A tyrosine lies amid the helical surface explored here, flanked by leucines, an isoleucine and other aromatic rings. It belongs to the target, a bacterial nucleotidyltransferase domain-containing protein, and the starting binder, an 85-residue helical miniprotein, lay across it.

Target sequence: MSHKKDEIISLLKDFFQVRGDSYQIDMAFLYGSQAGGYPRGDSDVDVAVLFLPNQENEDVIFKRVTEISLSLSGILGKDVNLLVLDRDFKRPMLQYNAIVLGIPVFIRGFDSYIGLYLEALYQMEDFSLFGIEWQLTISERRLKGDFNG

Starting binder sequence: MSKKQRRPYLRLIVLKALAEKVLEYFSNISESFKKELEEIMEELSKGLEETAKAKSDEELDKMKKVAKELEKKLMDVVKKIKKEQ

In silico complex, binder last:
Amino acid sequence: MSHKKDEIISLLKDFFQVRGDSYQIDMAFLYGSQAGGYPRGDSDVDVAVLFLPNQENEDVIFKRVTEISLSLSGILGKDVNLLVLDRDFKRPMLQYNAIVLGIPVFIRGFDSYIGLYLEALYQMEDFSLFGIEWQLTISERRLKGDFNG
Amino acid sequence: MSKKQRRPYLRLIVLKALAEKVLEYFSNISESFKKELEEIMEELSKGLEETAKAKSDEELDKMKKVAKELEKKLMDVVKKIKKEQ
């Protein structure tokens, strides 16, 4: 039985409230089809996380990503795709979709969130010269809240 | 909508959505700060209408300035709300 969107959001919030500090998570978002699309019952759950600034090696980060993904998959009964956000915005369209169009499920500091939110907008605009019309259409639909589901 | 209108229009939509997230995030906002947020959101809505109608470069430059001013107002209100929490 697939979870409703509100149930997925609640389960994600509960997980990050309990585990966010141990994994040194700064912010987390639900994005993709579960956040605003028309998910099918077998749709994956797209989750994005931003870790606190640190100098951890790749092995530590990989272990955290694996543990979070497996834990969330077990909790949700669905496959979870975990996106690791970066403050350099190497993938600006994808990060805009997570940060601006996504649903925050964990925020450690609201000042940091506001800064990241605005930066995601500016980085997406600079990257997507030809894609901005498409992104405006999606953003307007998603952010004005005319979707019921 | 023209290509030149899209950037200021998108910025205003995104700022309005951010203001809504501020209202959702803080559960115990005083009525005075809630009214300030709602006034900012109303100004953003008016800015969206004006940007949709804008035809000259001068009108569009005005809307970029309005978006910057409203962003600052929003950040200032968020600071006040945080101090109240």
């Amino acid at each position: 039985m697939s979870h409703k969107k509100d149930e997925i959001i609640s389960l994600l919030k509960d997980f990050f409230q309990v585990r966010g500090d141990s994994y040194q998570i700064d912010m987390a978002f639900l994005y993709g089809s579960q956040a605003g699309g028309y998910p099918r019952g077998d749709s994956d759950v797209d989750v994005a996380v931003l870790f606190l600034p640190n100098q951890e090696n790749e092995d530590v980060i990989f272990k955290r990503v694996t543990e979070i993904s497996l834990s969330l998959s077990g909790i949700l009964g669905k496959d979870v795709n975990l996106l690791v956000l970066d403050r350099d915005f190497k993938r600006p369209m994808l990060q805009y979709n997570a940060i601006v169009l996504g649903i925050p499920v964990f925020i450690r500091g609201f000042d940091s969130y506001i800064g990241l939110y605005l930066e995601a907008l500016y980085q997406m605009e600079d990257f997507s010269l030809f894609g901005i019309e498409w992104q405006l259409t999606i953003s307007e639909r998603r952010l004005k809240g005319d979707f019921n589901g | 909508m023209s290509k030149k209108q899209r950037r200021p229009y998108l910025r205003l939509i995104v700022l309005k959505a951010l203001a809504e997230k501020v209202l959702e995030y803080f559960s115990n906002i005083s009525e005075s700060f809630k009214k300030e947020l709602e006034e900012i959101m109303e100004e953003l809505s008016k800015g969206l209408e004006e940007t949709a109608k804008a035809k000259s470069d001068e009108e569009l430059d005005k809307m970029k300035k309005v978006a910057k001013e409203l962003e600052k107002k929003l950040m200032d209100v968020v600071k006040k709300i945080k101090k109240e929490q």

That tyrosine is Tyr117. The binder's first helix ran over it, from the target's Leu136 and Glu125 at one end to Phe110 at the other, while the third helix met Ile114, Leu118 and Tyr122. Below, Lys13 and all residues numbered above 85 are the target's, and the rest are the binder's.

All structures and all shifts in binding were computed, and none was checked by experiment. Each mutant was made from the incumbent, the best design at the time, and compared with it.

## Mutant 1: positions 18, 25 and 26

Tyrosine in place of Leu18, leucine in place of Tyr25 and valine in place of Phe26 were predicted to weaken binding greatly. Leu18 had rested on the target's Ile114, Tyr117 and Leu118, and both aromatic rings on Phe110. The mutant had no reliable pose, so crowding at 18 and loss of the rings remained possible, inseparable causes.

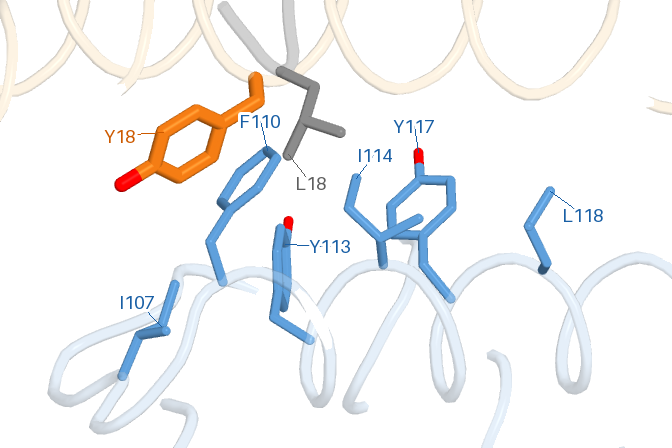
Tyrosine (orange) in place of Leu18 (gray), with the target's Ile114, Tyr117 and Leu118 in blue. The close-ups each come from a single predicted structure, whose polar contacts are dashed; a bond that most other predictions lack is treated as absent in the text.

## Mutant 2: positions 21, 25 and 46

With valine in place of Lys21, histidine in place of Tyr25 and glutamate in place of Lys46, the design was inferior by the score. Val21 kept the lysine's contact with Tyr113 but traded Tyr117 for Phe110. His25 retained Ile107 and Phe110, and position 46 stayed off the interface. These contacts offered no clear explanation.

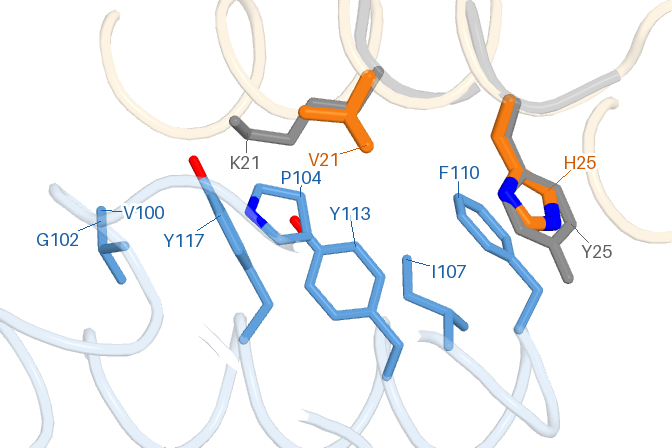
Valine in place of Lys21 and histidine in place of Tyr25, with the target's Ile107, Phe110 and Tyr113.

## Mutant 3: positions 7, 14 and 26

Histidine in place of Arg7, isoleucine in place of Val14 and tyrosine in place of Phe26 were computed to be highly unfavorable. Arg7 had formed a salt bridge with the target's Glu125, Val14 had sat against Val100, Tyr117 and Leu121, and Phe26 against Phe110. No trustworthy pose emerged. Losing the charge or adding bulk at 14 could each have contributed.

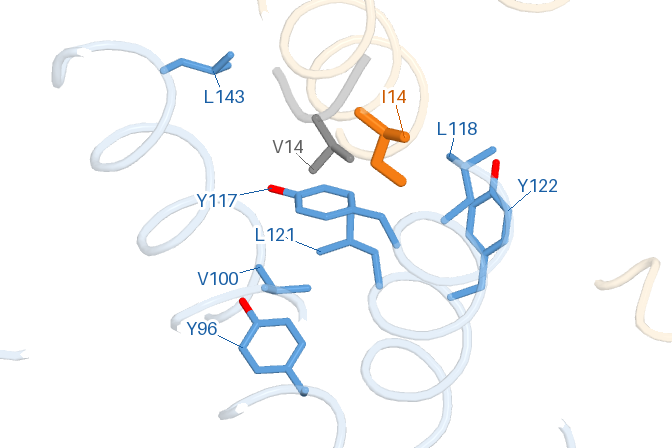
Isoleucine in place of Val14, with the target's Val100, Tyr117 and Leu121.

## Mutant 4: position 14

Alanine in place of Val14 was predicted to stabilize the complex. The smaller residue kept its backbone hydrogen bond to the target's Tyr117 and its contact with Leu121, but gave up side-chain packing on Val100 and Tyr117. Elsewhere, Lys21 gained a hydrogen bond to the Val100 backbone and Phe26 reached Ile107, though a few other contacts lapsed. Where a helix backbone comes this close to its partner, a short side chain may let it settle better. This mutant became the incumbent.

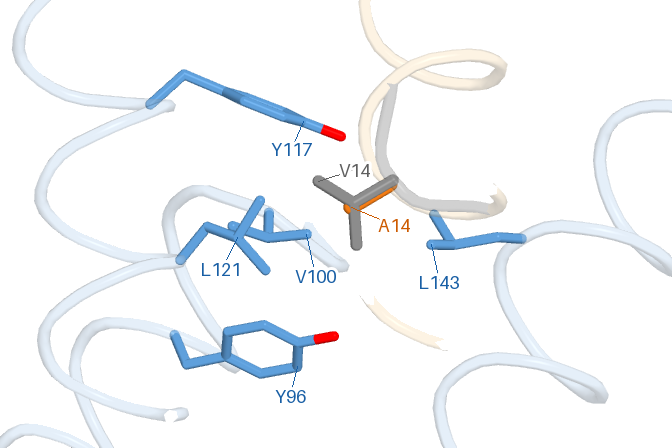
Alanine in place of Val14, with the target's Val100, Tyr117 and Leu121.

## Mutant 5: position 10

Given serine in place of Leu10, the binder was predicted to bind far more weakly. In the incumbent, this first-helix leucine leaned on the target's Ile132, Gln135 and Leu136. Serine only grazed Leu121 and Glu140, and Lys21 lost its hydrogen bonds to the target's backbone. A small polar group probably could not cover this largely greasy patch.

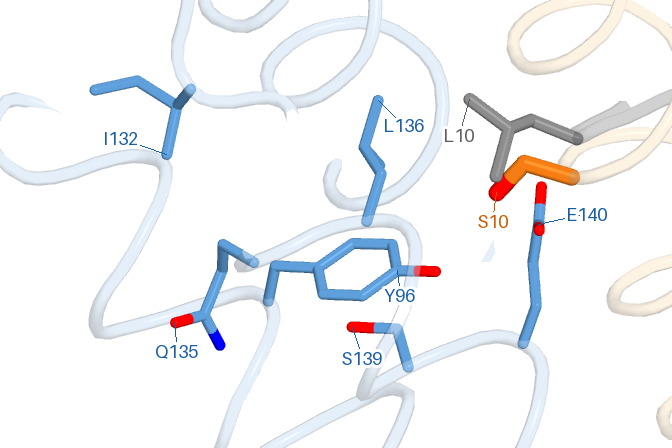
Serine in place of Leu10, with the target's Ile132, Gln135 and Leu136.

## Mutant 6: position 71

Tryptophan in place of Glu71, on the third helix, was predicted to destabilize the complex severely. The glutamate had packed against the target's Tyr122 and hydrogen-bonded to it. Tryptophan lay on Ile114 and Leu118 instead, the binder shifted, and Met75 lost Leu118. The large ring apparently disturbed a fit that its new hydrophobic contacts could not replace.

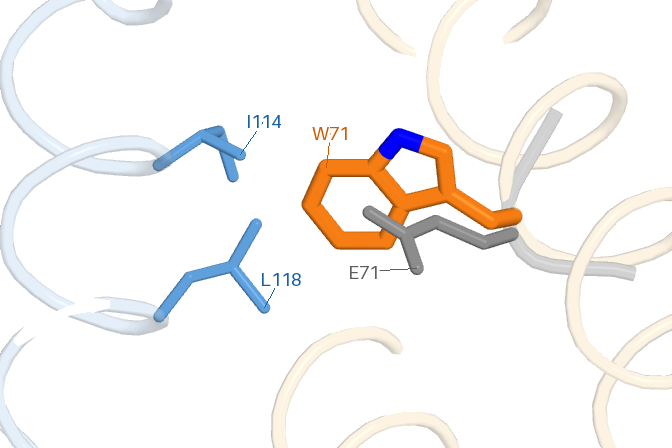
Tryptophan in place of Glu71, with the target's Ile114 and Leu118 and the earlier binder overlaid on the new pose.

## Mutant 7: position 9

Phenylalanine in place of Tyr9 was computed to be unfavorable. The ring still met the target's Leu136 and Glu140, but without a hydroxyl it could no longer hydrogen-bond to Glu140. That bond was the likeliest cost, although contacts also changed at the far end of the helix.

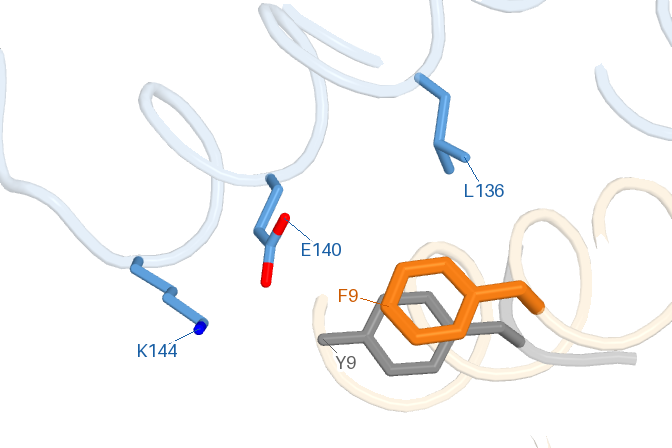
Phenylalanine in place of Tyr9, with the target's Leu136 and Glu140.

## Mutant 8: position 10

Alanine in place of Leu10 was predicted to weaken binding. Where leucine had covered the target's Ile132, Gln135 and Leu136, alanine merely brushed Tyr96 and Leu136. Both small replacements thus suggested that side-chain bulk mattered here. Alanine's milder penalty may reflect its nonpolar character and greater liking for helices.

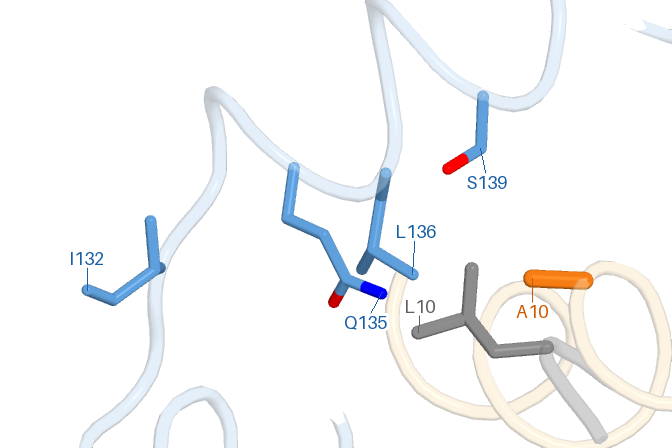
Alanine in place of Leu10, with the target's Ile132, Gln135 and Leu136.

## Mutant 9: positions 6, 17 and 18

A design with asparagine in place of Arg6, serine in place of Ala17 and proline in place of Leu18 was far inferior by the score. Arg6 had paired with the target's Glu133, Ala17 had touched Leu143, and Leu18 had met Tyr113, Ile114 and Tyr117. The mutant could not be placed with confidence. Proline was a natural suspect because it interrupts a helix's backbone hydrogen bonds, but it was not tested alone.

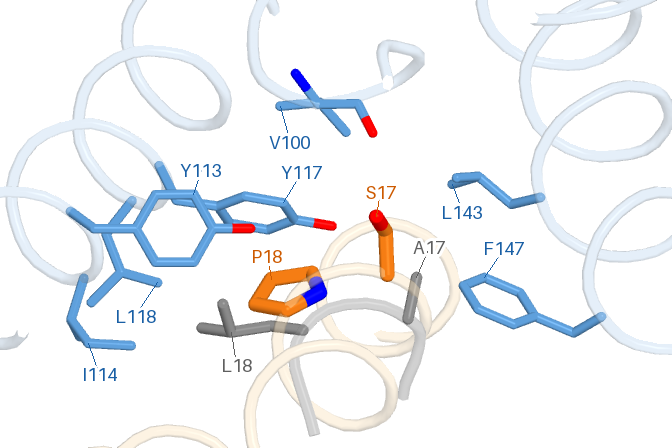
Proline in place of Leu18 and serine in place of Ala17, overlaid on the earlier pose with the target's Tyr113, Tyr117 and Leu143.

## Mutant 10: positions 10, 21 and 22

Methionine in place of Leu10, leucine in place of Lys21 and leucine in place of Val22 were predicted to destabilize the complex. Met10 left the target's Ile132 patch for Met124 and Glu125. Leu21 met Pro104 but lacked the lysine's hydrogen bonds to the Val100 and Gly102 backbone, and Leu22 lost valine's contact with Phe110. All three had changed partners, so none could be singled out.

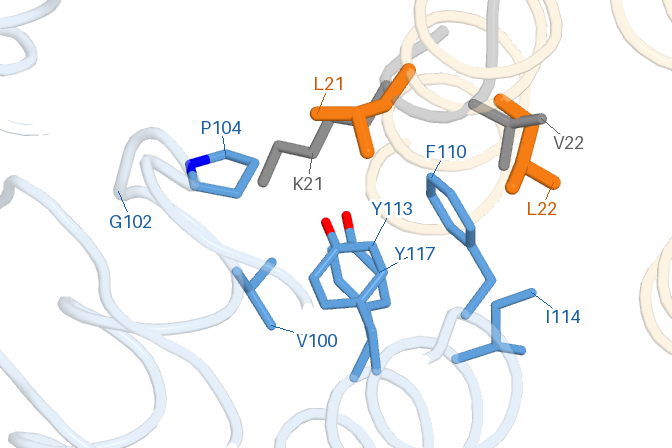
Leucines in place of Lys21 and Val22, with the target's Gly102, Pro104 and Phe110.

## Mutant 11: positions 21, 48 and 64

With valine in place of Lys21, glycine in place of Leu48 and arginine in place of Lys64, the binder was predicted to bind more tightly. Val21 exchanged the lysine's hydrogen bonds for nonpolar packing on the target's Pro104, Phe110 and Tyr113. The pose shifted, Glu24 formed a salt bridge with the target's Lys13, and Tyr25 regained Phe110, while Leu18 lost Ile114.

Positions 48 and 64 made no lasting target contact, which made valine a plausible contributor without isolating it. The same valine had appeared in mutant 2, so any benefit depended on the surrounding sequence. All three changes joined Ala14 in the new incumbent.

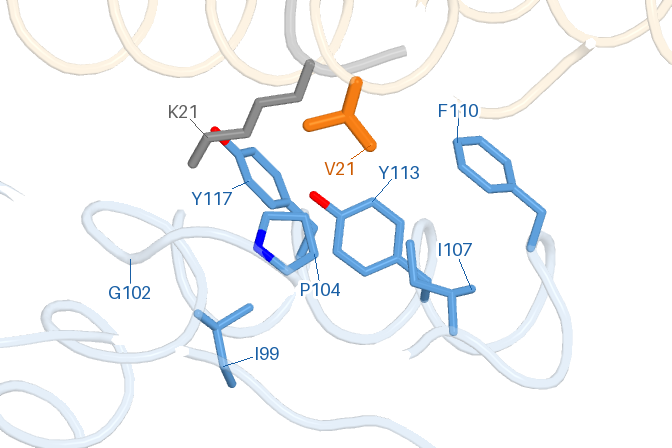
Valine in place of Lys21, with the target's Pro104, Phe110 and Tyr113.

## Mutant 12: positions 42, 66 and 78

Aspartate in place of Glu42, arginine in place of Val66 and isoleucine in place of Val78 left predicted binding about the same. Positions 42 and 66 lay off the interface. Ile78, on the third helix, met the target's Ile114 more fully than valine had, without evident benefit, and the incumbent stayed.

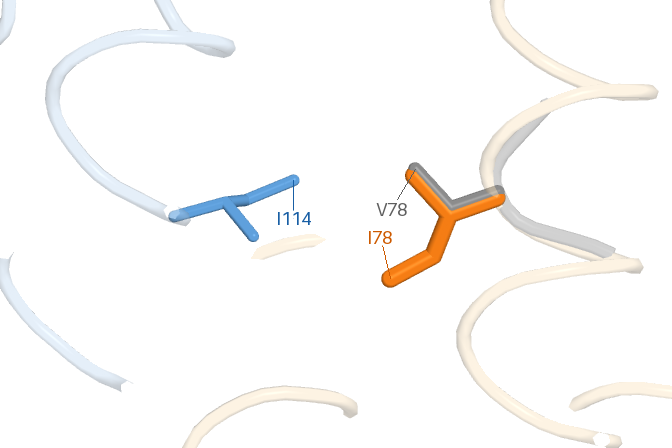
Isoleucine in place of Val78, with the target's Ile114 and the earlier binder overlaid on the new pose.

## Mutant 13: position 17

Serine in place of Ala17 was computed to be neutral and was not kept. Both small side chains only skimmed the target's Tyr117, so the hydroxyl seemingly had little to gain or disturb. This also made serine a less likely culprit in mutant 9.

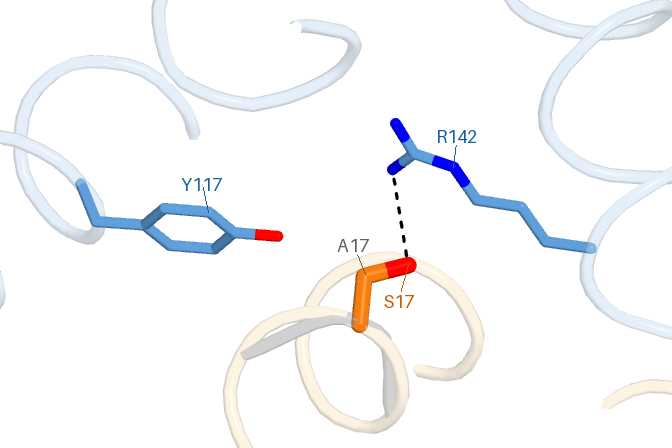
Serine in place of Ala17, with the target's Tyr117 and Arg142 and the earlier binder overlaid on the new pose.

## Mutant 14: positions 25, 26 and 38

Glutamate in place of Tyr25, tyrosine in place of Phe26 and tyrosine in place of Glu38 were predicted to weaken binding. Glu25 still lay on the target's Ile107 and Phe110, Tyr26 kept Phe110, and position 38 remained out of contact. However, Val21 lost Pro104 and Glu24 lost its salt bridge. A charge beside these hydrophobic residues may have been costly.

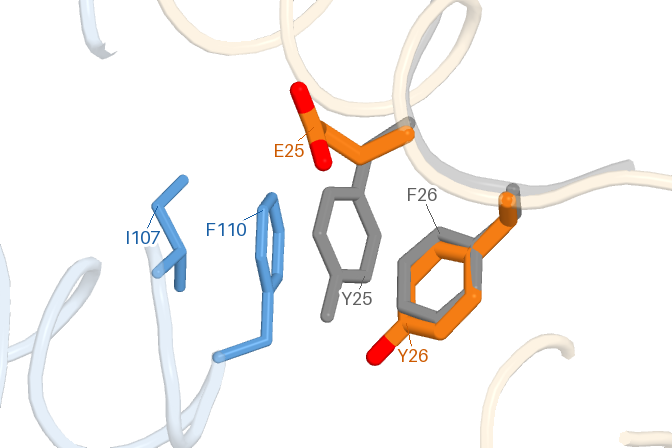
Glutamate in place of Tyr25 and tyrosine in place of Phe26, with the target's Ile107 and Phe110 and the earlier binder overlaid on the new pose.

## Mutant 15: positions 15, 17 and 18

Isoleucine in place of Leu15, leucine in place of Ala17 and tyrosine in place of Leu18 were computed to be very unfavorable. Ile15 moved from the edge of the target's Leu118 to Phe110, Leu17 reached Tyr117 and Arg142, and Tyr18 left Tyr117 for Ile107 and Phe110 while keeping Tyr113. The binder shifted and Arg11 lost its salt bridge to Glu125. Added bulk mid-helix probably forced a poorer seating.

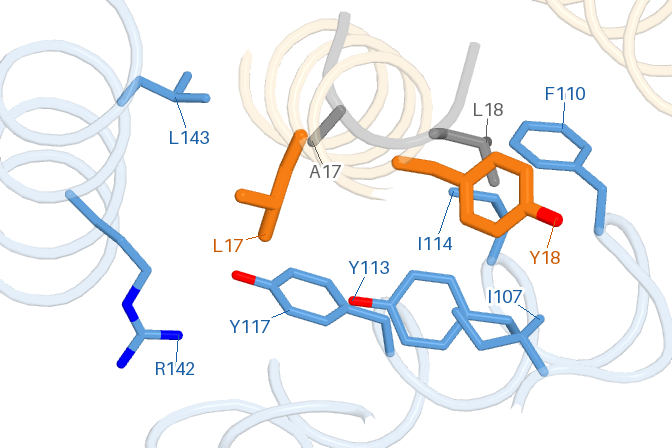
Tyrosine in place of Leu18 and leucine in place of Ala17, with the target's Phe110, Tyr113, Tyr117 and Arg142.

## Mutant 16: position 75

With leucine in place of Met75, the design was roughly level by the score and was not retained. Methionine had spanned the target's Ile114 and Leu118, whereas leucine reached only Leu118. Either nonpolar side chain appeared adequate. Glu24's salt bridge also lapsed, suggesting that it was dispensable.

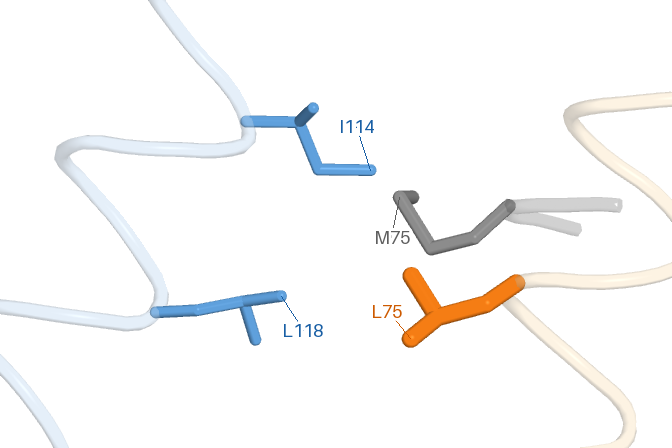
Leucine in place of Met75, with the target's Ile114 and Leu118.

## Mutant 17: positions 11, 15 and 71

Isoleucine in place of Arg11, methionine in place of Leu15 and threonine in place of Glu71 hardly altered predicted binding, so the incumbent stood. Ile11 lost arginine's salt bridge to the target's Glu125 and its packing on Leu121 and Tyr122, Thr71 lost the hydrogen bond to Tyr122, and Met15 made only glancing contact. Exposed polar pairs compete with water and may contribute little. Mutant 6 therefore probably suffered more from tryptophan's bulk than from losing glutamate.

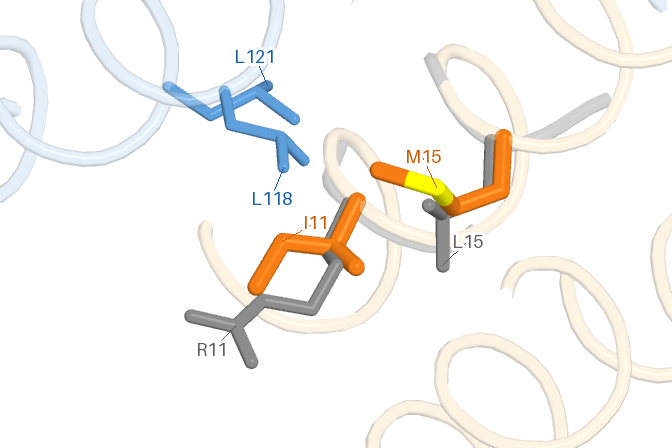
Isoleucine in place of Arg11 and methionine in place of Leu15, with the target's Leu118 and Leu121 and the earlier binder overlaid on the new pose.

## Mutant 18: positions 24, 25 and 26

Carrying aspartate in place of Glu24, glutamate in place of Tyr25 and glycine in place of Phe26, the binder was predicted to bind more weakly. Glu25 took over the salt bridge to the target's Lys13 from position 24 but lost Ile107. Gly26 scarcely reached Phe110, and Val21 lost it too. Stripping nonpolar cover from that ring was a plausible cause.

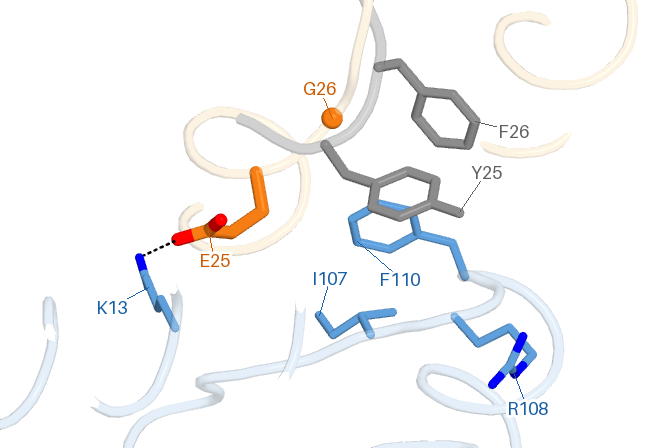
Glutamate in place of Tyr25 and glycine in place of Phe26, with the target's Lys13, Ile107 and Phe110.

## Mutant 19: positions 25, 33 and 50

Histidine in place of Tyr25, asparagine in place of Phe33 and lysine in place of Glu50 were computed to make little difference and were not kept. Histidine preserved the packing on the target's Ile107 and Phe110, and the two second-helix positions stayed clear of the target. Another flat ring seemed able to stand in for tyrosine.

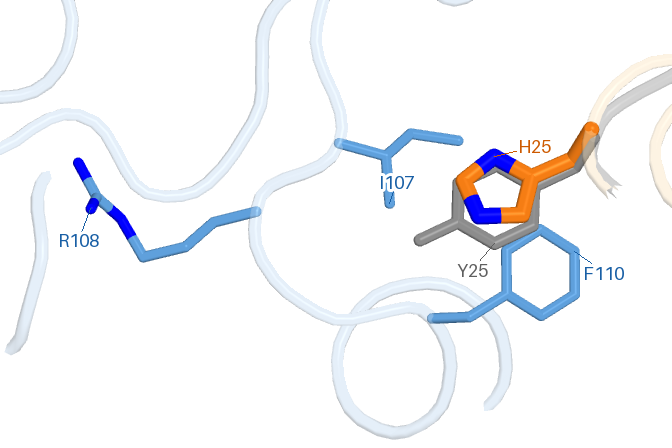
Histidine in place of Tyr25, with the target's Ile107 and Phe110.

## What the predictions favor

Mutant 11 was the best design overall, with Ala14, Val21, Gly48 and Arg64. It was far superior to the start by the score, and its interface was modelled with confidence.

Final binder sequence: MSKKQRRPYLRLIALKALAEVVLEYFSNISESFKKELEEIMEELSKGGEETAKAKSDEELDKMRKVAKELEKKLMDVVKKIKKEQ

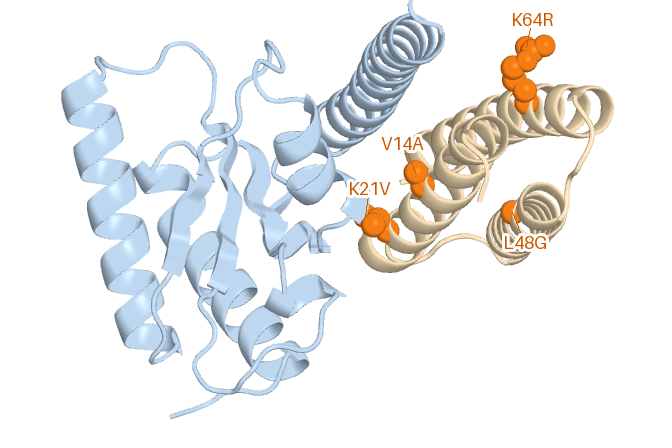
The final complex, with the target in pale blue, the binder in pale orange and side chains that differ from the start as orange spheres.

The predictions favored a first helix lying close against the target's Tyr117 and Leu121, with small residues at 14 and 17 and leucine at 18. Alanine at 14 was the only gain traced to a single change. Around Phe110, they favored compact nonpolar residues at 21 and 22 and rings at 25 and 26, although that evidence came from combined changes. Leucine at 10 and tyrosine at 9 outperformed their replacements, but were tested before the pose shifted and were not among the final design's main contacts.

On the third helix, methionine or leucine at 75 suited the target's Leu118. Arg7 and Arg11 paired with the target's Glu125, Glu71 with Tyr122 and Lys82 with Asp111, though Arg11 and Glu71 appeared replaceable. The predictions argued against tryptophan at 71 and small residues at 10 and, less directly, against tyrosine or proline at 18, glutamate at 25 and giving up Phe26.